The target was a DJ-1/PfpI domain-containing protein from Aphanomyces.

Target sequence: MATAPSALIPVANGSEEIETVCIQDVLVRGGVNVTLAAVGGDEKNVVKMSRGLHIKADVSIDECVDKSFDLIVLPGGLPGANHLRDSNPLIDMLRRQKESGKWYGAMCAALLLSFIITSC

Starting minibinder sequence: MSEEEFFQFMRNIGKKQETALDFRRFMMVAFALMPYLPNPKKEKEIMKLYKEYQKAGEKMVKALEDGASEKELEKALDEFMKAFKKLFKEMKNN

Co-folded model of the target and the binder:
């Protein structure tokens, strides 16, 4: 019996609501254990999305730095993508994801962040 | 997970998308997970394979809209996965 795959969706103030929800919905429907992690949210891990929706994440990104995920998938949205790019814990995790040969991806505006990681 | 395990993983996620809209959303997520290595010399081939990927995905979407049998859905999903793998591998190469 195989353990269900794990995924991290980091989300920040200004992240794109539809992209975030689509990633979450597709992966959960597919049987993936998804962790929604706030990057720069409030004390309750709530972020205000690009179109004004407030979403409560499961954890903060700081709680994830020592964890391993089969996938890391970044939503787009501005300024959300900039906040994700500027998160040292997330960048460190993405570098480790690449170095370990695990999987990661990004929507639209977050794609620039992926190029930065591949340039390392 | 290995590359082959990843393809099986993506197929399993795709299989669990119950509606045409779910599968369109899945196509977007699946594309986001492909490696992206910019290579201007390959742009034409990548665009060709992207169109084939979209076409295969639309066949699966149509099968879902039409209420196709489970056998027909599996066939469409297999064709989609073939297109996904081709595009994935072309985008991975330098």
């Amino acid at each position: 019996m195989a353990t269900a795959p794990s995924a991290l969706i980091p989300v920040a103030n200004g992240s794109e609501e539809i992209e975030t929800v689509c990633i979450q919905d597709v992966l959960v429907r597919g049987g993936v254990n998804v962790t929604l992690a706030a990057v720069g949210g409030d004390e309750k891990n709530v972020v205000k999305m690009s179109r004004g929706l407030h979403i409560k994440a499961d954890v903060s990104i700081d709680e994830c730095v020592d964890k391993s995920f089969d996938l890391i998938v970044l939503p787009g949205g501005l300024p959300g993508a900039n906040h994700l790019r500027d998160s040292n814990p997330l960048i460190d995790m993405l570098r480790r994801q690449k170095e370990s040969g695990k999987w990661y991806g990004a929507m639209c505006a977050a794609l620039l962040l992926s190029f930065i990681i591949t340039s390392c | 997970m290995s590359e082959e395990e990843f393809f099986q993983f993506m197929r399993n996620i795709g299989k669990k998308q119950e509606t045409a809209l779910d599968f369109r959303r899945f196509m977007m997520v699946a594309f986001a997970l492909m490696p992206y290595l910019p290579n201007p010399k390959k742009e034409k081939e990548i665009m060709k394979l992207y169109k084939e990927y979209q076409k295969a995905g639309e066949k699966m979407v149509k099968a879902l809209e039409d209420g196709a049998s489970e056998k027909e859905l599996e066939k469409a999903l297999d064709e989609f996965m073939k297109a996904f793998k081709k595009l994935f591998k072309e985008m991975k190469n330098n």

All structures and effects on binding described here were predicted by computation, not measured.

The first step, Tyr36Phe in the binder, was predicted to leave binding about the same. In its loop, the tyrosine had rested against target Phe115, whereas the phenylalanine lay against target Leu111. One hydrophobic contact replaced another, and the hydroxyl apparently contributed little. The starting design remained the template, meaning the best design so far, on which the next change was made.

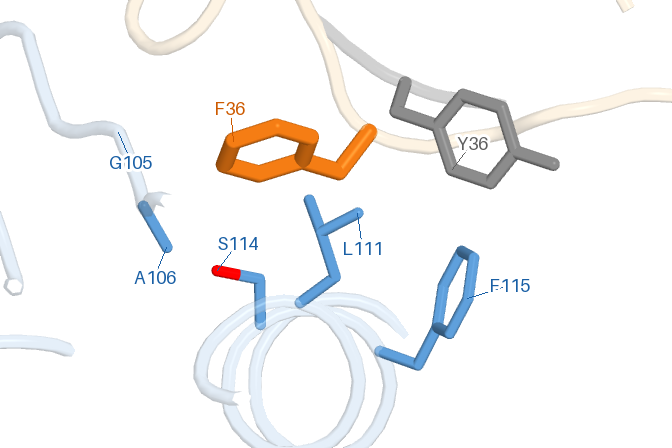
Tyr36Phe, with the old side chain in gray, the new one in orange, and target Gly105, Ala106, Leu111, Ser114 and Phe115 in blue. Dashes in these pictures mark polar contacts in a single prediction; some don't hold up in repeat predictions, and the text doesn't count them.

With Phe26Tyr, the design ranked level with the template. Either ring, projecting from binder helix 2, lay against Val26 in a helix of the target. The added hydroxyl seemed to be tolerated but found no partner across the interface, and the change was not kept.

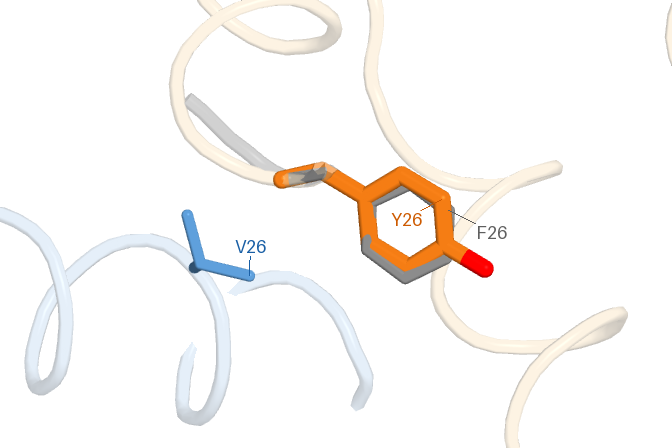
Phe26Tyr beside target Val26.

Leu87Ala was predicted to improve binding. Neither leucine nor alanine at this position in helix 4 made a lasting contact with the target, but binder Leu33 gained one with target Tyr104. A smaller side chain may have let the binder's helices settle differently, although the contacts did not establish a mechanism. This design became the template.

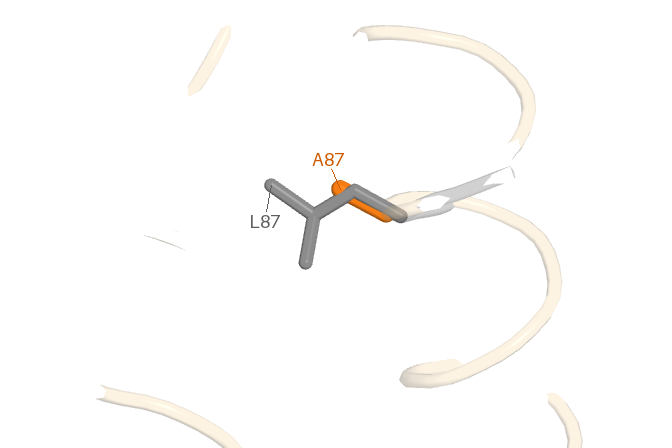
Leu87Ala, with no target residue near enough to be drawn.

The next step, Ile13Tyr/Val29Met, ranked far lower. In the template, binder Ile13 had touched target Val26 and Gly30, and binder Val29 had fitted against target Ile23 and Val26. After the changes, the binder could not be placed reliably on the target. Both new side chains were larger and may have crowded the target helix, but their effects could not be separated. Both were discarded.

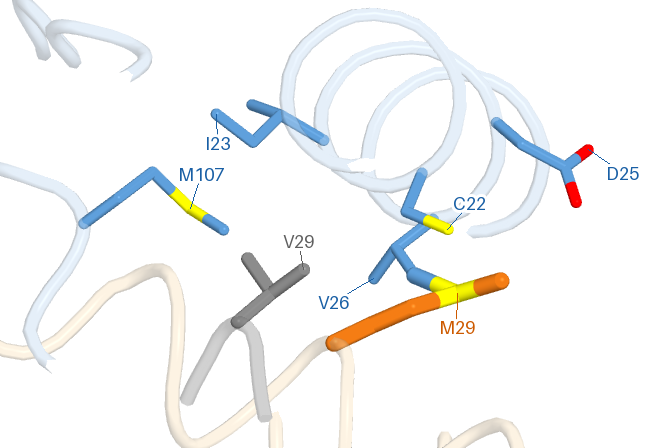
Val29Met among target Cys22, Ile23, Asp25, Val26 and Met107.

The modelled interface deteriorated with Phe9Tyr. From helix 1, the tyrosine reached the same target residues as the phenylalanine, Pro5, Val32 and Leu71, while binder Leu33 lost its contact with target Leu71. These target side chains are nonpolar, so a hydroxyl among them probably gave up water without gaining a hydrogen bond in return. The template kept Phe9.

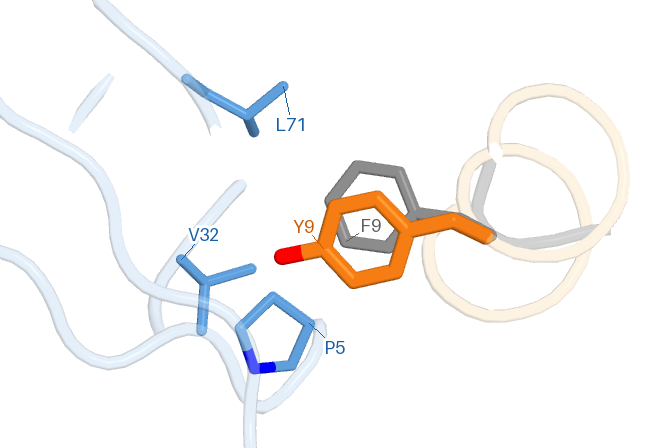
Phe9Tyr with target Pro5, Val32 and Leu71.

Leu37His made no appreciable difference to predicted binding. The leucine, in a binder loop, had leaned on target Thr118, and the histidine had no persistent partner. That contact therefore appeared to be worth little, and the template stayed as it was.

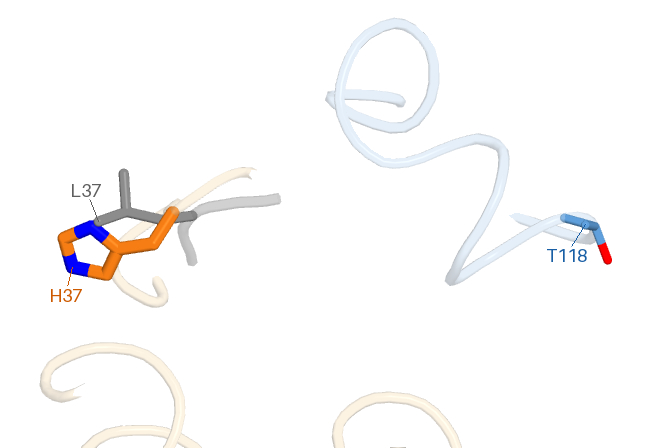
Leu37His near target Thr118.

Phe26Trp/Ala32Thr was predicted to impair binding. The tryptophan still lay on target Val26. Further along helix 2, Ala32 had formed a backbone-to-backbone hydrogen bond with target Ala106, whereas Thr32 only pressed against target Ala106 and Met107. Binder Glu18 also lost its salt bridge to target Arg29, and binder Leu33 parted from target Tyr104. The branched threonine may have hindered the backbone pairing, though the larger ring could also have contributed. Neither change was kept.

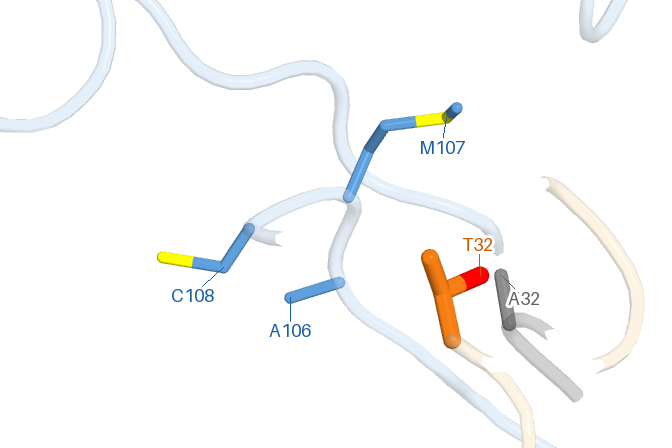
Ala32Thr beside target Ala106, Met107 and Cys108.

With Phe9Leu/Gln17Asn/Tyr36Gln, the modelled interface improved. Leu9 touched only target Pro5, giving up target Val32 and Leu71. The shorter Asn17 preserved the glutamine's hydrogen bond to the backbone of target Val26 and its contact with target Arg29, and also nestled against that valine. Gln36 let go of target Leu111.

Elsewhere, helix 1 engaged more widely: binder Glu3 met target Trp103, binder Phe6 reached target Leu71, and binder Asn12 hydrogen-bonded to the backbone of target Gly30. The salt bridge from binder Glu18 to target Arg29 was lost, as was the contact of binder Leu33 with target Leu71. Smaller residues at positions 9 and 17 may have let helix 1 seat better, but no single change could be credited. All three entered the template.

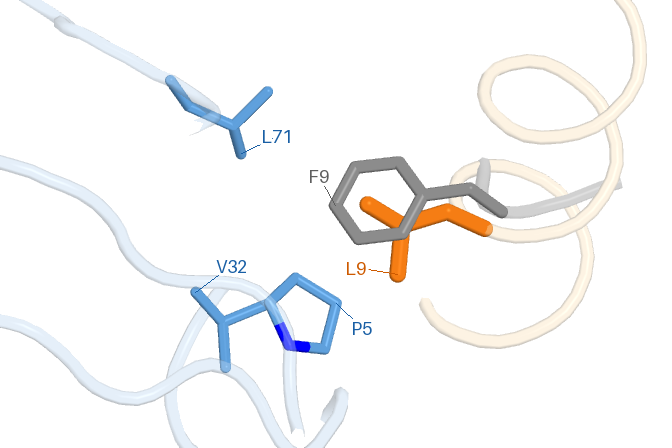
Phe9Leu with target Pro5, Val32 and Leu71.

Phe6Val/Arg25Thr ranked far below the template. Val6 retained target Trp103 but no longer reached target Leu71, while Thr25, like the arginine, touched target Cys22. The binder shifted on the target, and its Asn12 and Asn17 lost their hydrogen bonds to the target backbone. New contacts, including a hydrogen bond from binder Asn17 to target Arg29, evidently did not compensate. Removing the Phe6 ring may have loosened helix 1, although that change was not made alone. The pair was dropped.

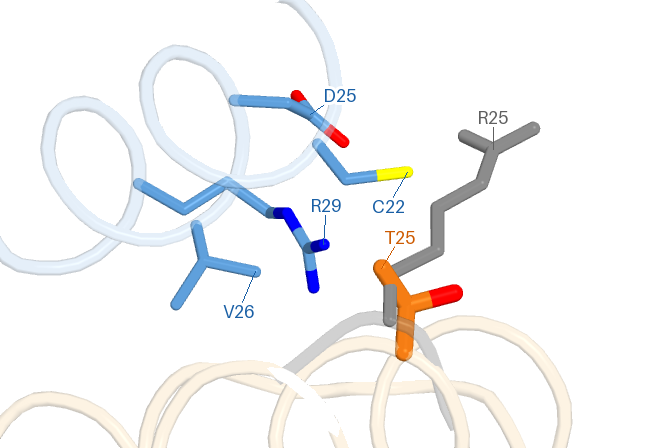
Arg25Thr among target Cys22, Asp25, Val26 and Arg29.

Arg25His/Leu33Phe ranked higher. His25 maintained the contact with target Cys22. Leu33 had touched target Val73 and Tyr104, and Phe33 added target Leu71 and Gly105. Binder Val29 also reached target Cys22, while binder Asn12 lost its hydrogen bond to target Gly30. The broad ring plausibly covered the target's strands more fully, though replacing the arginine may have helped too. Both changes were carried forward.

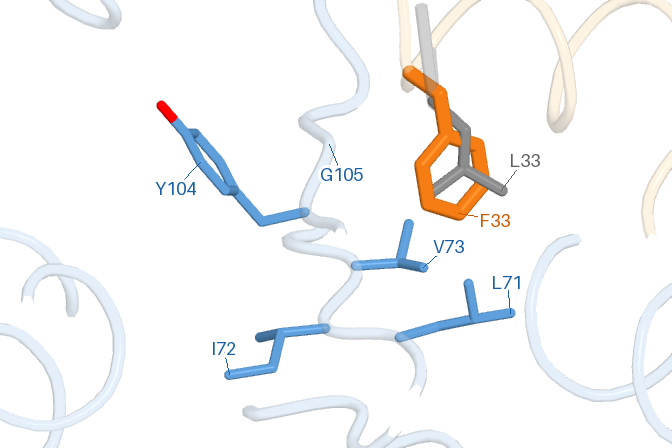
Leu33Phe with target Leu71, Ile72, Val73, Tyr104 and Gly105.

Phe6Ile/Val29Phe/Glu43Phe was predicted to impair binding severely. Binder Phe6 had spanned target Leu71 and Trp103, binder Val29 had sat against target Cys22, Ile23 and Val26, and Glu43 in helix 3 had had no regular partner on the target. The new complex was too uncertain for its contacts to be read. As with methionine earlier, a large residue at position 29 may not have fitted, but other changes accompanied it both times. None of the three was adopted.

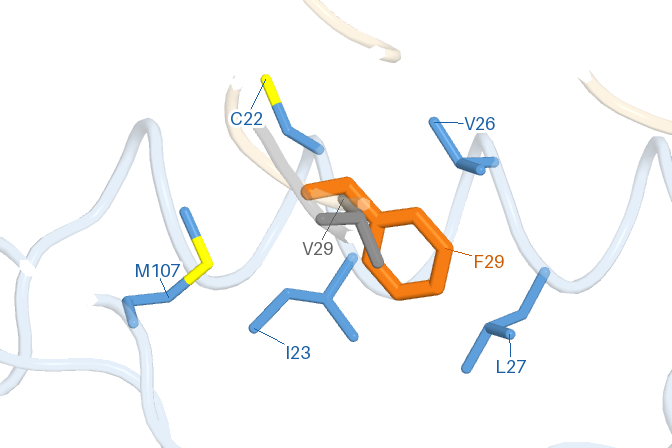
Val29Phe among target Cys22, Ile23, Val26, Leu27 and Met107.

Leu37Asn left the ranking essentially unchanged. In this template the loop leucine only grazed target Ser114, and the asparagine made no sustained contact, so there was apparently little to lose or gain. Leucine was retained.

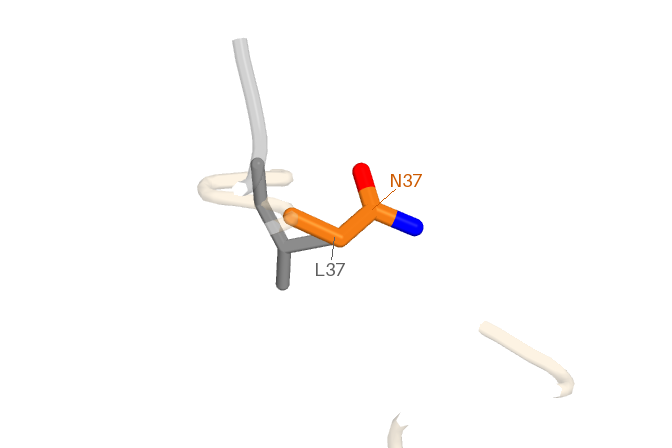
Leu37Asn, with no target residue close enough to show.

The modelled interface deteriorated sharply with Leu9Phe/Pro40Gly/Ile46Leu. Phe9 added target Val32 to the leucine's contacts with target Pro5 and Leu71, and binder Asn17 gained a hydrogen bond to target Arg29. However, binder Met1, Phe6 and Ile13 lost target Asp70, Leu71 and Val26, respectively. Positions 40 and 46 had no stable target contact before or after. The ring may have displaced its neighbours, or glycine in place of proline may have made the loop too flexible. The template was left unaltered.

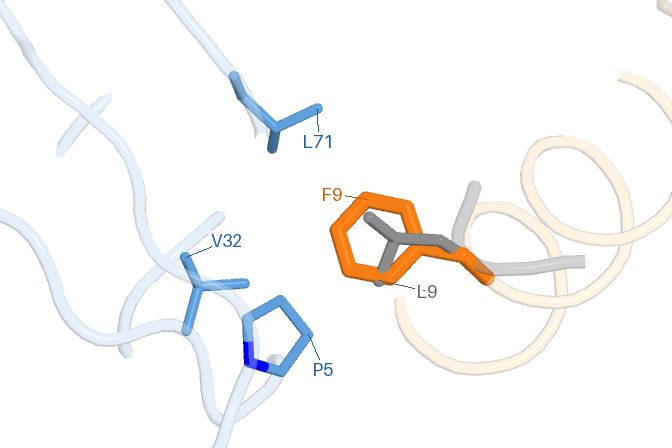
Leu9Phe with target Pro5, Val32 and Leu71.

Asp22Ala was predicted to improve binding. The aspartate in helix 2 had formed a salt bridge with target Arg29, but had also sat close to the negative charge of target Asp25. Alanine still touched the arginine and had neither charge interaction. Binder Ala32 gained target Gly105, and binder Val29 lost target Cys22. Relief of the repulsion probably outweighed the lost salt bridge, and Ala22 joined the template.

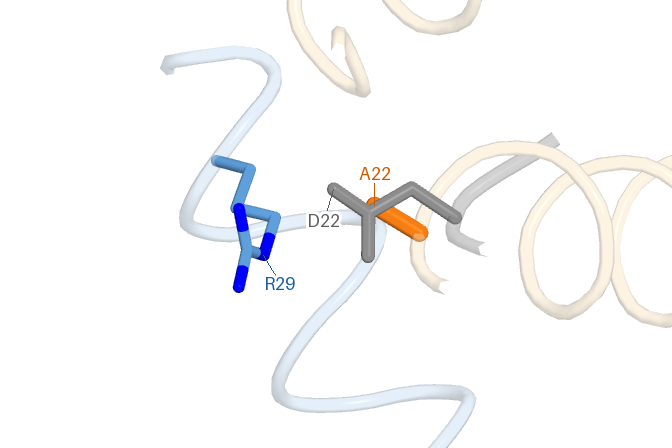
Asp22Ala beside target Arg29.

With Phe6Val/Phe33Leu, the design ranked much lower. Val6 again held target Trp103 and lost target Leu71. Leu33 kept target Val73 and Trp103 but gave up target Leu71, Tyr104 and Gly105. Binder Leu9 also left target Leu71, and binder Met1 lost its backbone hydrogen bond to target Trp103. Despite gains by binder Met10 and Asn12, shrinking both rings seemed to leave the target's hydrophobic strands poorly covered. Both phenylalanines stayed.

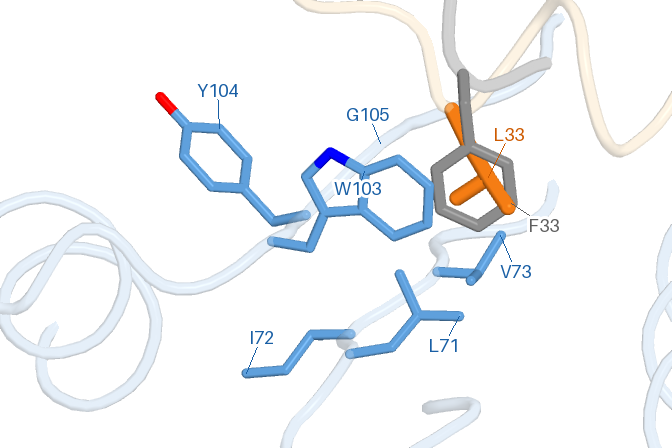
Phe33Leu with target Leu71, Ile72, Val73, Trp103, Tyr104 and Gly105.

Leu37Asn, repeated on the newer template, was predicted to be about neutral for binding. Neither residue engaged the target consistently, in keeping with a loop position outside the core of the interface. The change was not taken up.

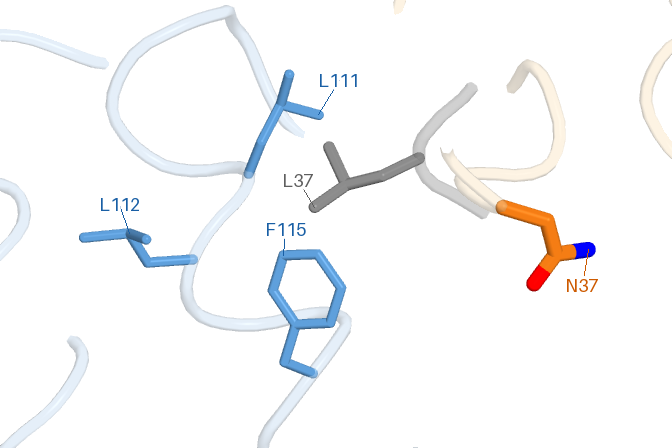
Leu37Asn with target Leu111, Leu112 and Phe115.

Leu37Asn/Pro38Val ranked alongside the template. Neither loop position held a lasting target contact before or after, and binder Ala32 lost its contact with target Gly105 at no evident cost. The pair was set aside.

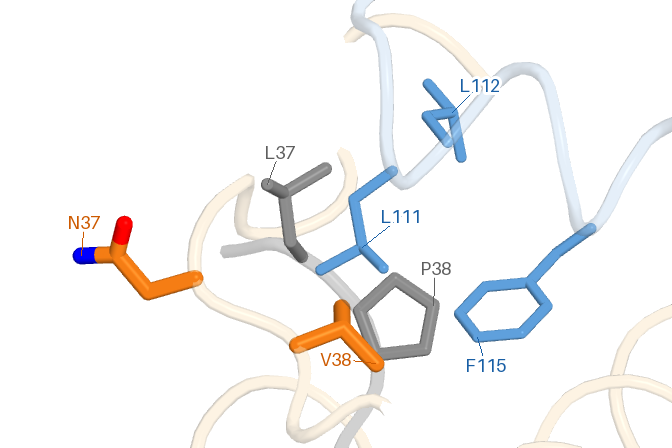
Leu37Asn/Pro38Val with target Leu111, Leu112 and Phe115.

The best design overall was the template produced by the Asp22Ala step. It carried Phe9Leu/Gln17Asn/Asp22Ala/Arg25His/Leu33Phe/Tyr36Gln/Leu87Ala, ranked far higher than the starting design, and had a confidently predicted interface.

Final sequence: MSEEEFFQLMRNIGKKNETALAFRHFMMVAFAFMPQLPNPKKEKEIMKLYKEYQKAGEKMVKALEDGASEKELEKALDEFMKAFKKAFKEMKNN

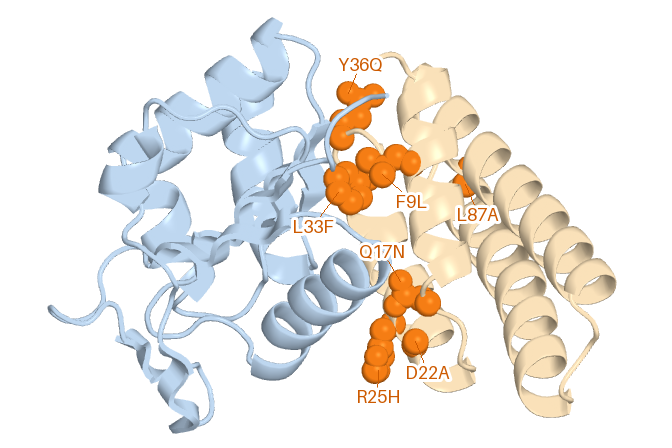
The whole final complex, with the target in pale blue, the binder in pale orange, and side chains that differ from the start as orange spheres.

Taken together, the predictions favored broad hydrophobic cover of the target's strands around Leu71 and Trp103. Phenylalanines at binder positions 6 and 33 supplied it, with binder Met1, Glu3 and Phe88 also gathered around the tryptophan. Against the target helix they favored compact nonpolar side chains, binder Ile13 and Val29, with leucine at position 9 beside target Pro5. These preferences came mostly from combined changes and were less certain individually. The favored design also had hydrogen bonds to the target backbone, from binder Asn17 to target Val26 and from the backbone of binder Ala32 to target Ala106. Position 22, near target Asp25, did better small and uncharged, position 26 accepted phenylalanine or tyrosine, and alanine at position 87 helped without a direct contact.

The predictions argued against an acidic residue at binder position 22 and a tyrosine hydroxyl at position 9. More tentatively, they disfavored smaller side chains at positions 6 and 33 and bulkier ones at positions 13, 29 and 32. Changes confined to binder loop positions 36 to 38 offered no predicted gain.